# Nanobody variants against the PPPDE domain of At4g17486

## The starting design

The starting design was a 118-residue nanobody (VHH) that could not be placed reliably on its target, the PPPDE domain of the DeSI-like protein At4g17486 from Arabidopsis thaliana. All structures and outcomes described here were computed, and none was measured by experiment.

Target sequence: TPVYLNVYDLTPVNNYLYWFGIGIFHSGIEAHNLEYCYGAHEYPTSGVYEVEPRNCPGFIFRRSVLLGTTSMSRSDFRSYMEKLSRKYHGDTYHLIAKNCNHFTEEVCLQLTGKPIPGWINRLARVGSFCNCLLPESI

Starting nanobody sequence: EVQLVESGGGLVQAGGSLRLSCAASGFIVSRNPLGWYRQAPGKQRVVVASIDAFEETDYPDSVKGRFTISRDNAKNTVYLQMNSLKPEDTAVYYCAKIDDAAIGLDHWGQGTQVTVSS

Folding the sequences together gives this model.
Amino acid sequence: TPVYLNVYDLTPVNNYLYWFGIGIFHSGIEAHNLEYCYGAHEYPTSGVYEVEPRNCPGFIFRRSVLLGTTSMSRSDFRSYMEKLSRKYHGDTYHLIAKNCNHFTEEVCLQLTGKPIPGWINRLARVGSFCNCLLPESI
Amino acid sequence: EVQLVESGGGLVQAGGSLRLSCAASGFIVSRNPLGWYRQAPGKQRVVVASIDAFEETDYPDSVKGRFTISRDNAKNTVYLQMNSLKPEDTAVYYCAKIDDAAIGLDHWGQGTQVTVSS
Repeated sequence: TPVYLNVYDLTPVNNYLYWFGIGIFHSGIEAHNLEYCYGAHEYPTSGVYEVEPRNCPGFIFRRSVLLGTTSMSRSDFRSYMEKLSRKYHGDTYHLIAKNCNHFTEEVCLQLTGKPIPGWINRLARVGSFCNCLLPESI
Repeated sequence: EVQLVESGGGLVQAGGSLRLSCAASGFIVSRNPLGWYRQAPGKQRVVVASIDAFEETDYPDSVKGRFTISRDNAKNTVYLQMNSLKPEDTAVYYCAKIDDAAIGLDHWGQGTQVTVSS
């Protein structure tokens, strides 16, 4: 079963931020005709939510990236998401340290054994003003 | 298009009960985090019940044991059962779908008034 990363732009008003390399992408994980995303809210229940694939409200769909395949069934995928959701509370969302792309990367690693594409995280790293001297293979 | 319409508010005597309803459209209630909030006159809006996409609920201590959030997936509707009502529960009650408050992505109903008389 294919696993997709669905990548979104925040809004058209972020186009100037994106142009200067500081725009922020939103992403969701799609498998079995379900898409899961992580967002912020003020209470300690989970911030993980389910949307129609490629149709996350409030965001502009940019593209879908095939990440690989999974042997999980639809029910196993939903059960995995339920367990993972306890780790991703709405009130622990952090734009730099714990955002939607960290959530989707954890899912991608678990389902396919591979990380999400590096270009998705590059803009968040620039926004954090972290040193770009990372020596690791990317 | 996401819409939330609250109903079921009204005047009730202290110690009484009310059930609020929130009819939802544009999304599937059972797959999204939702909350009930209230705003008393001159006060900030505060959460009184939340339910996530996986049925986990949370309540502040002021209403725990008295209020219960639930949903009816067939009707795409969320409920707030309020028991043992007190005059301090008087407020406008709102149903909300908050996808990402960090970027202002939230949806609110118009609210329903609950008044608890002594």

Residues are numbered sequentially along each chain, without an antibody numbering scheme. In each round, edits were made to the current lead, meaning the best nanobody so far, and the variant was compared with it.

## The three CDR loops

Round 1 introduced A102P in CDR3, and the variant's grip on the target was predicted to loosen. Proline restricts the backbone and removes an amide hydrogen, which may have disfavored a useful loop shape. Neither design had a dependable binding geometry, however, so no particular contact could be held responsible. A102 was retained.

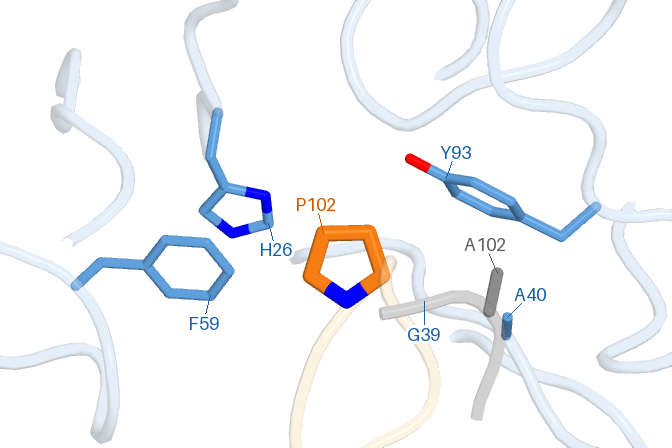
A102P near target H26, G39, A40, F59 and Y93, with the old binder laid onto the new pose, the old side chain in gray, the new one in orange and target residues in blue. These views use one predicted model apiece and draw its polar contacts as dashes; only those that persist from model to model count as bonds in the text.

Round 2 tested L105F, also in CDR3. According to the prediction, the edit probably made the binder worse at holding the target. It exchanged a branched aliphatic side chain for a larger, flat aromatic one. The binder's placement was uncertain with either residue, leaving no structural explanation, and the edit was set aside.

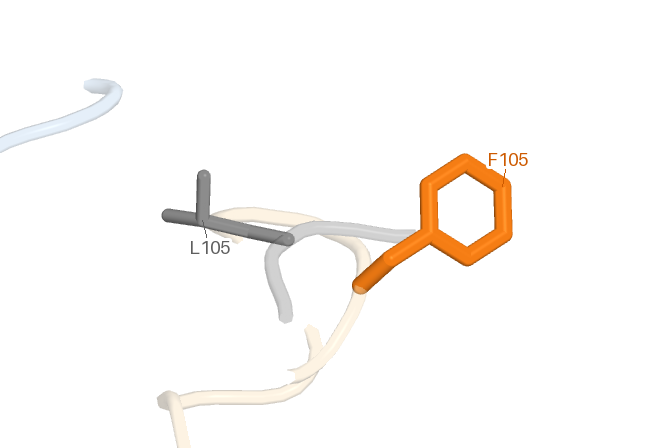
L105F, with the old binder superposed on the new pose and no target residue near enough to be drawn.

In round 3, the binder bearing P33M in CDR1 was predicted to engage the target less tightly than the current lead did. Methionine is longer and much more flexible than proline, so the loop may have lost a helpful constraint. There was no trustworthy model of the complex against which to check this idea. P33 stayed.

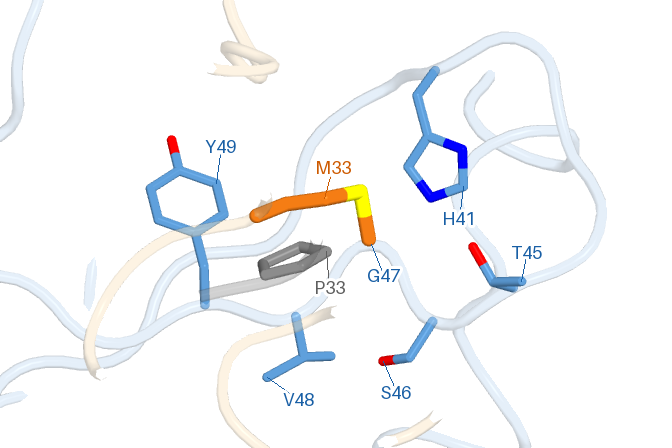
P33M, shown with target H41, T45, S46, G47, V48 and Y49.

Round 4 combined edits in CDR1 and CDR2 as N32V/F54H. This variant was expected to bind the target more weakly than the current lead. A polar amide became a small branched hydrocarbon at position 32, while a phenyl ring became a more polar imidazole at position 54. The complex remained poorly defined, and the effects of the edits could not be separated. Both were dropped.

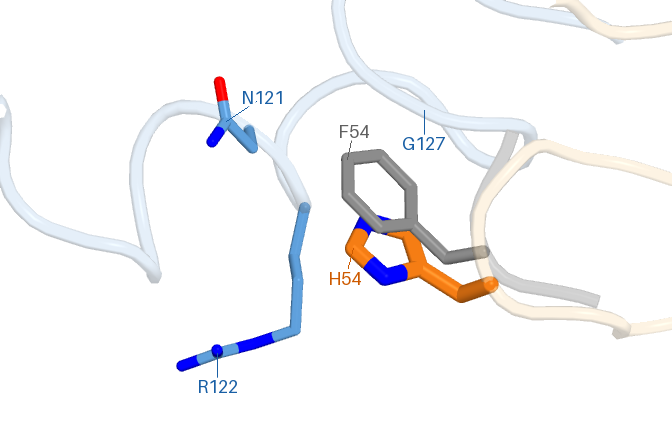
F54H near target N121, R122 and G127, with the old binder laid onto the new pose.

Carrying D52I in CDR2, the round 5 binder probably bound worse than the current lead in the prediction. Replacing a carboxylate with a hydrophobic side chain here did not settle the nanobody onto any site, so contacts offered no explanation. The starting design remained the current lead.

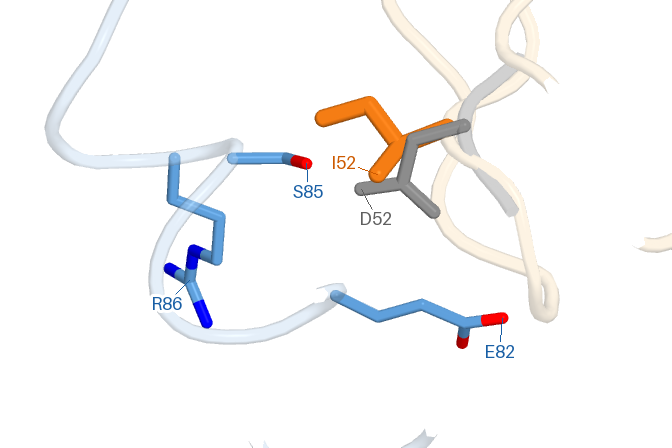
D52I near target E82, S85 and R86, with the old binder superposed on the new pose.

## The CDR3 loop

Round 6 changed adjacent CDR3 residues with I98L/D99V, and the variant's predicted grip on the target tightened. Where the binder had lacked a reliable placement, it now adopted a defined one. L98 lay against target H41, and V99 fitted against target G39, H41 and Y49.

Glycine leaves the backbone exposed, and histidine and tyrosine offer ring faces. Such a patch plausibly suited valine better than aspartate, whose charge is costly to remove from water. The edits arrived together, though, so neither could be credited alone. I98L/D99V became the current lead.

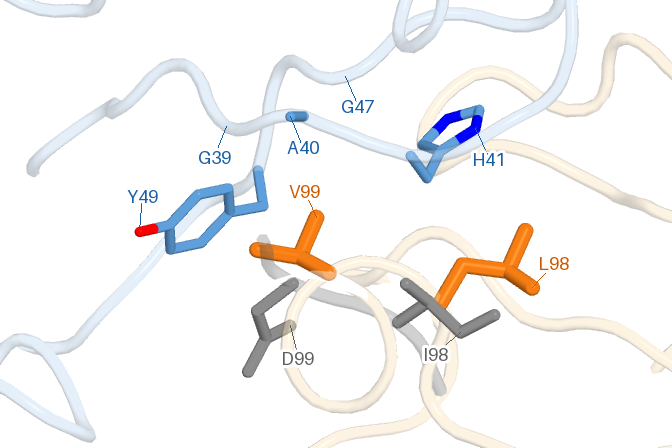
I98L/D99V, shown with target G39, A40, H41, G47 and Y49.

Round 7 made the edit V99I, which according to the prediction left the binder no better or worse at holding the target. Isoleucine, larger by one carbon, still met target G39 and Y49 but exchanged the contact with target H41 for one with G47. Elsewhere, the binder's framework residue V47 gained a backbone hydrogen bond to target Y43. These changes may have roughly cancelled, and V99 was kept.

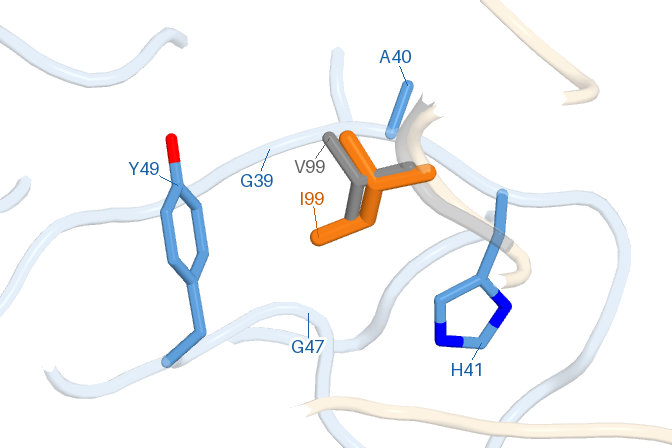
V99I, shown with target G39, A40, H41, G47 and Y49.

In round 8, the binder bearing A101P in CDR3 was modelled as engaging the target about as tightly as the current lead did. Neither alanine nor proline made a persistent contact with the target in this background, which was consistent with the neutral result. The edit was not carried into the next round.

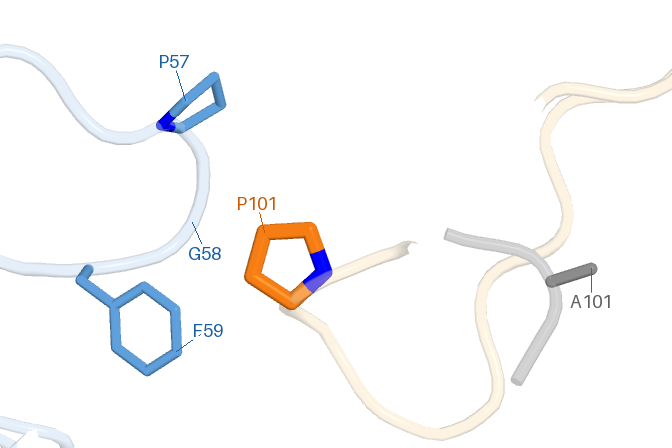
A101P near target P57, G58 and F59, with the old binder laid onto the new pose.

Round 9 tested V99Y, and the variant was expected to bind more weakly than the current lead. Valine had nestled against target G39, H41 and Y49, whereas with tyrosine the binder could no longer be positioned with confidence. A likely reading is that a site so close to the target backbone had too little room for a phenol ring. V99 was again retained.

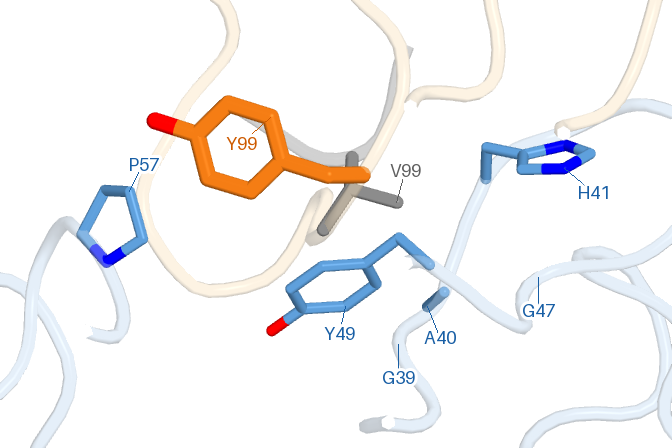
V99Y, shown with target G39, A40, H41, G47, Y49 and P57.

## CDR2 and its surroundings

Carrying A53I in CDR2, the round 10 binder was predicted to bind better than the current lead. Alanine had only grazed target V48. Isoleucine extended along the target strand formed by V48, Y49 and E50, and its backbone made a hydrogen bond to target R78 in a helix. Binder P33 also came against target Y49, and binder F54 against target R78.

The larger hydrophobic side chain probably filled space that alanine had left open and helped seat the neighboring residues. A53I joined I98L/D99V in the current lead.

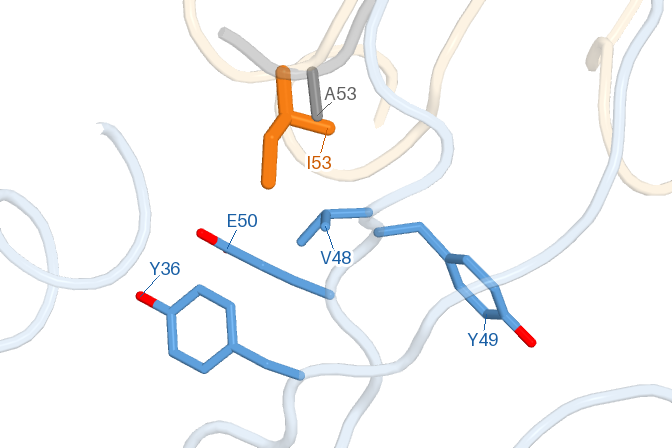
A53I, shown with target Y36, V48, Y49 and E50.

Round 11 paired edits in CDR2 and CDR3 as D52N/A102V, and the computed grip on the target loosened. Like the aspartate, N52 rested against target T45 and S46, but it lacked the hydrogen bond to the S46 backbone. V102 kept alanine's contact with target H41 and also reached A40. Elsewhere, binder P33 parted from target G47, and binder S50 lost its hydrogen bond to target T45.

The losses suggested a poorer fit along the target loop from T45 to G47. Either the neutral amide or the extra bulk in CDR3 could have caused this, and neither edit was kept.

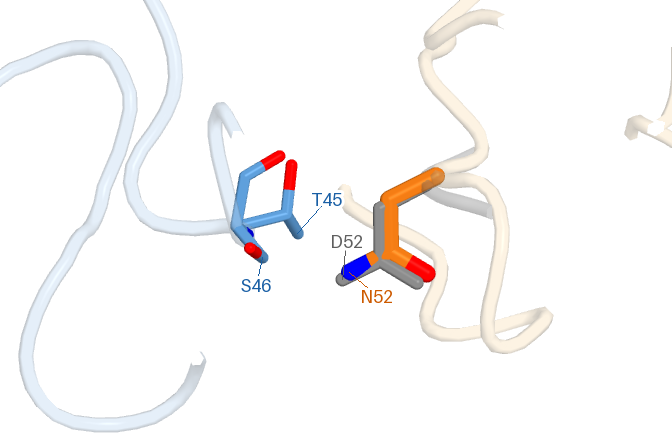
D52N, shown with target T45 and S46.

Round 12 introduced F54L in CDR2. According to the prediction, it made the binder far worse at holding the target. The phenylalanine ring had spanned target V48 on the strand and target R78, M81, E82 and S85 on the helix. With leucine, no dependable binding geometry remained.

Hydrophobic character alone was apparently insufficient. A broad, flat ring can cover valine, methionine and the aliphatic stems of charged side chains at once, which the smaller, branched leucine probably could not. F54 stayed.

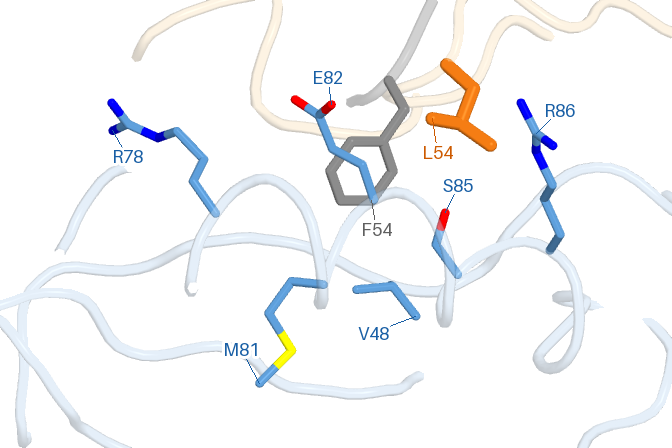
F54L, shown with target V48, R78, M81, E82, S85 and R86.

## CDR3 and CDR2 along the target loops

In round 13, the binder bearing L98M in CDR3 was predicted to engage the target more tightly than the current lead did. Both side chains lay against target H41, and the contact changes occurred elsewhere. Binder V47 met target E42, binder S50 met target T45, and binder Y59 formed a backbone hydrogen bond to target Y43. Meanwhile, binder D52 drew away from target T45, and binder D58 from target P44.

Methionine is unbranched and flexible, with a polarizable sulfur that associates well with aromatic rings. It may have allowed the binder to settle differently along this target loop, although the contacts did not establish a cause. L98M was carried forward.

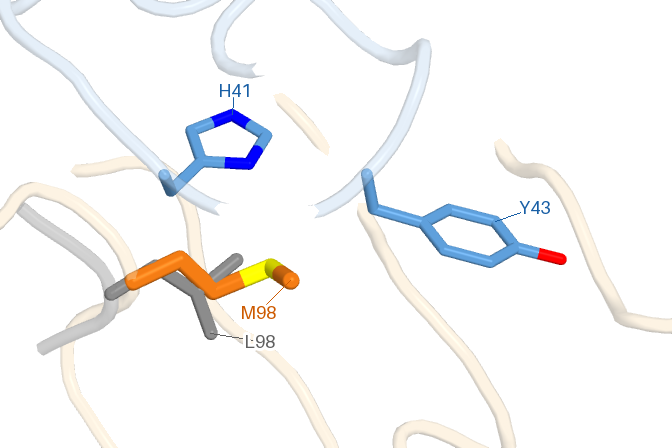
L98M, shown with target H41 and Y43.

Round 14 tested D52S in CDR2, and the variant was expected to bind about as tightly as the current lead. In that lead, D52 leaned on target S46 and formed a salt bridge with target R86. Serine gave up the salt bridge and only brushed S46. At the same time, binder F54 gained contact with target V48, binder E56 reached target T45, and binder A102 made a backbone hydrogen bond to target Y18.

The salt bridge therefore appeared dispensable, perhaps because it was exposed to water or because the new contacts compensated. With no predicted gain from the edit, D52 remained.

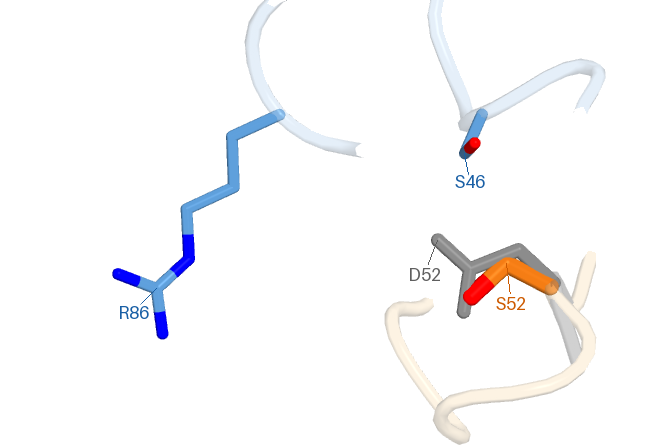
D52S, shown with target S46 and R86.

Round 15 repeated A101P, now on a lead containing I53 and M98. Carrying this edit, the binder was predicted to bind better than the current lead. Alanine still had no lasting contact with the target, but proline rested against target F59. Binder D58 gained a hydrogen bond to target Y43 and a contact with T45, and binder M98 also reached target Y43. In exchange, binder P33 left target G47, and binder S50 lost both its packing and its hydrogen bond with target T45.

Proline rings sit favorably on aromatic faces and also stiffen loops. Because the same edit had been neutral in round 8, the intervening edits had presumably positioned CDR3 so that proline could reach target F59. A101P entered the current lead.

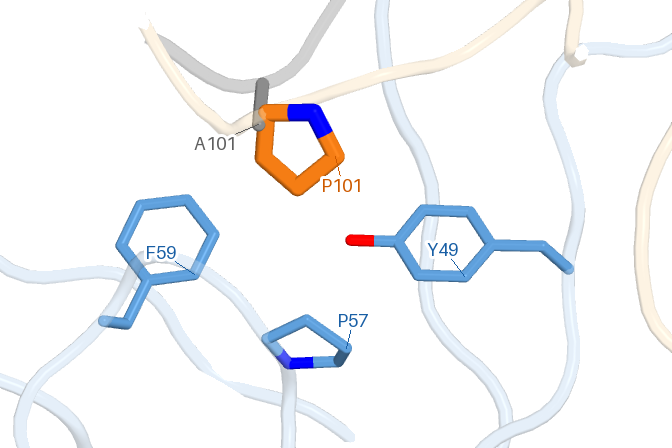
A101P, shown with target Y49, P57 and F59.

Round 16 made the edit P101I, and the variant's modelled grip on the target loosened. Isoleucine lost the contact with target F59 and found no stable partner of its own. Binder P33 shifted from target V48 toward H41 and G47, and binder R31 gained a salt bridge with target E50. Binder S50 separated from target Y43, and binder I53 from target Y36.

Since neither alanine nor isoleucine held a contact here, proline's shape or backbone constraint seemed more important than hydrophobic bulk. P101 was retained.

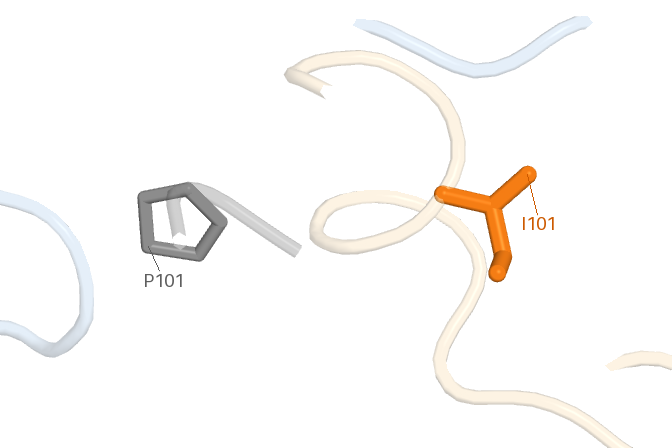
P101I, with the old binder laid onto the new pose and no target residue near enough to be drawn.

Round 17 revisited V99I, and the binder bearing it was predicted to engage the target less tightly than the current lead did. Valine and isoleucine both touched target G39, H41, G47 and Y49, so the local contacts did not explain the difference. Farther away, binder S50 regained its packing and hydrogen bond with target T45, and binder D52 bonded to the backbone of target S46. Binder P33 lost target V48, binder I53 lost target Y36, and binder D58 lost its hydrogen bond to target Y43.

The extra carbon had been tolerated in round 7, but in this background it may have nudged the binder out of its preferred seating. The edit was dropped.

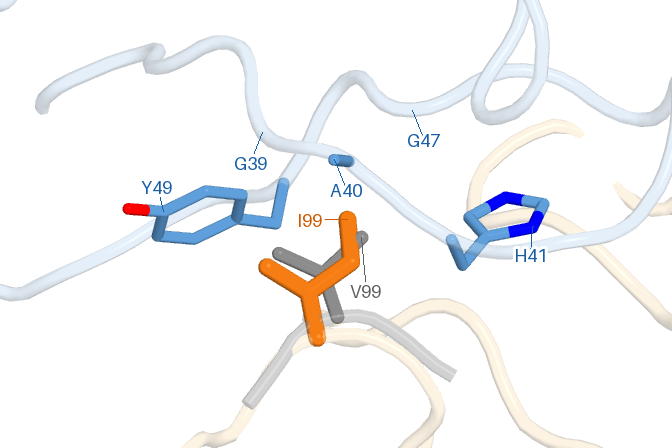
V99I in the round 17 variant, shown with target G39, A40, H41, G47 and Y49.

## The complete interface

The best design overall was the round 15 variant, which differed from the start by A53I/I98M/D99V/A101P. It was predicted to bind far better than the starting design, and its interface was modelled with confidence.

Final nanobody sequence: EVQLVESGGGLVQAGGSLRLSCAASGFIVSRNPLGWYRQAPGKQRVVVASIDIFEETDYPDSVKGRFTISRDNAKNTVYLQMNSLKPEDTAVYYCAKMVDPAIGLDHWGQGTQVTVSS

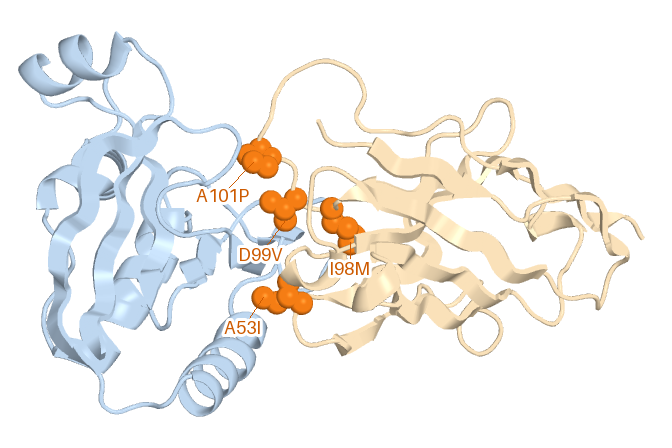
The whole final complex, with the target in pale blue, the binder in pale orange and the side chains that differ from the start as orange spheres.

Against this target, the predictions favored closely fitted hydrophobic side chains around the target strand from V48 to E50. In CDR2, this meant a branched aliphatic residue, I53, lying along that strand and against target Y36, with its backbone bonded to target R78. Beside it, the aromatic F54 covered the target helix at R78, M81, E82 and S85. In CDR3, the preferred residues were a flexible M98 against target H41 and Y43, a compact V99 among target G39, H41, G47 and Y49, and a rigid P101 against target F59.

Supporting contacts surrounded this core, although most were not tested directly. Binder R31 made a backbone-to-backbone hydrogen bond with target E50 and a salt bridge with target E52, while binder P33 lay on target V48 and Y49. Binder V47, S50 and D58 gathered around target Y43, with D58 supplying a hydrogen bond. Binder D52 touched target S46, but serine had served about as well there.

The predictions argued most strongly against replacing the ring at binder position 54 with leucine. They also disfavored side chains larger than valine at position 99, isoleucine in place of P101 and, in the starting background, methionine in place of P33. Overall, they favored matching the shape of each site over simply adding hydrophobic bulk, and an edit that was neutral in one background could help or hurt in another.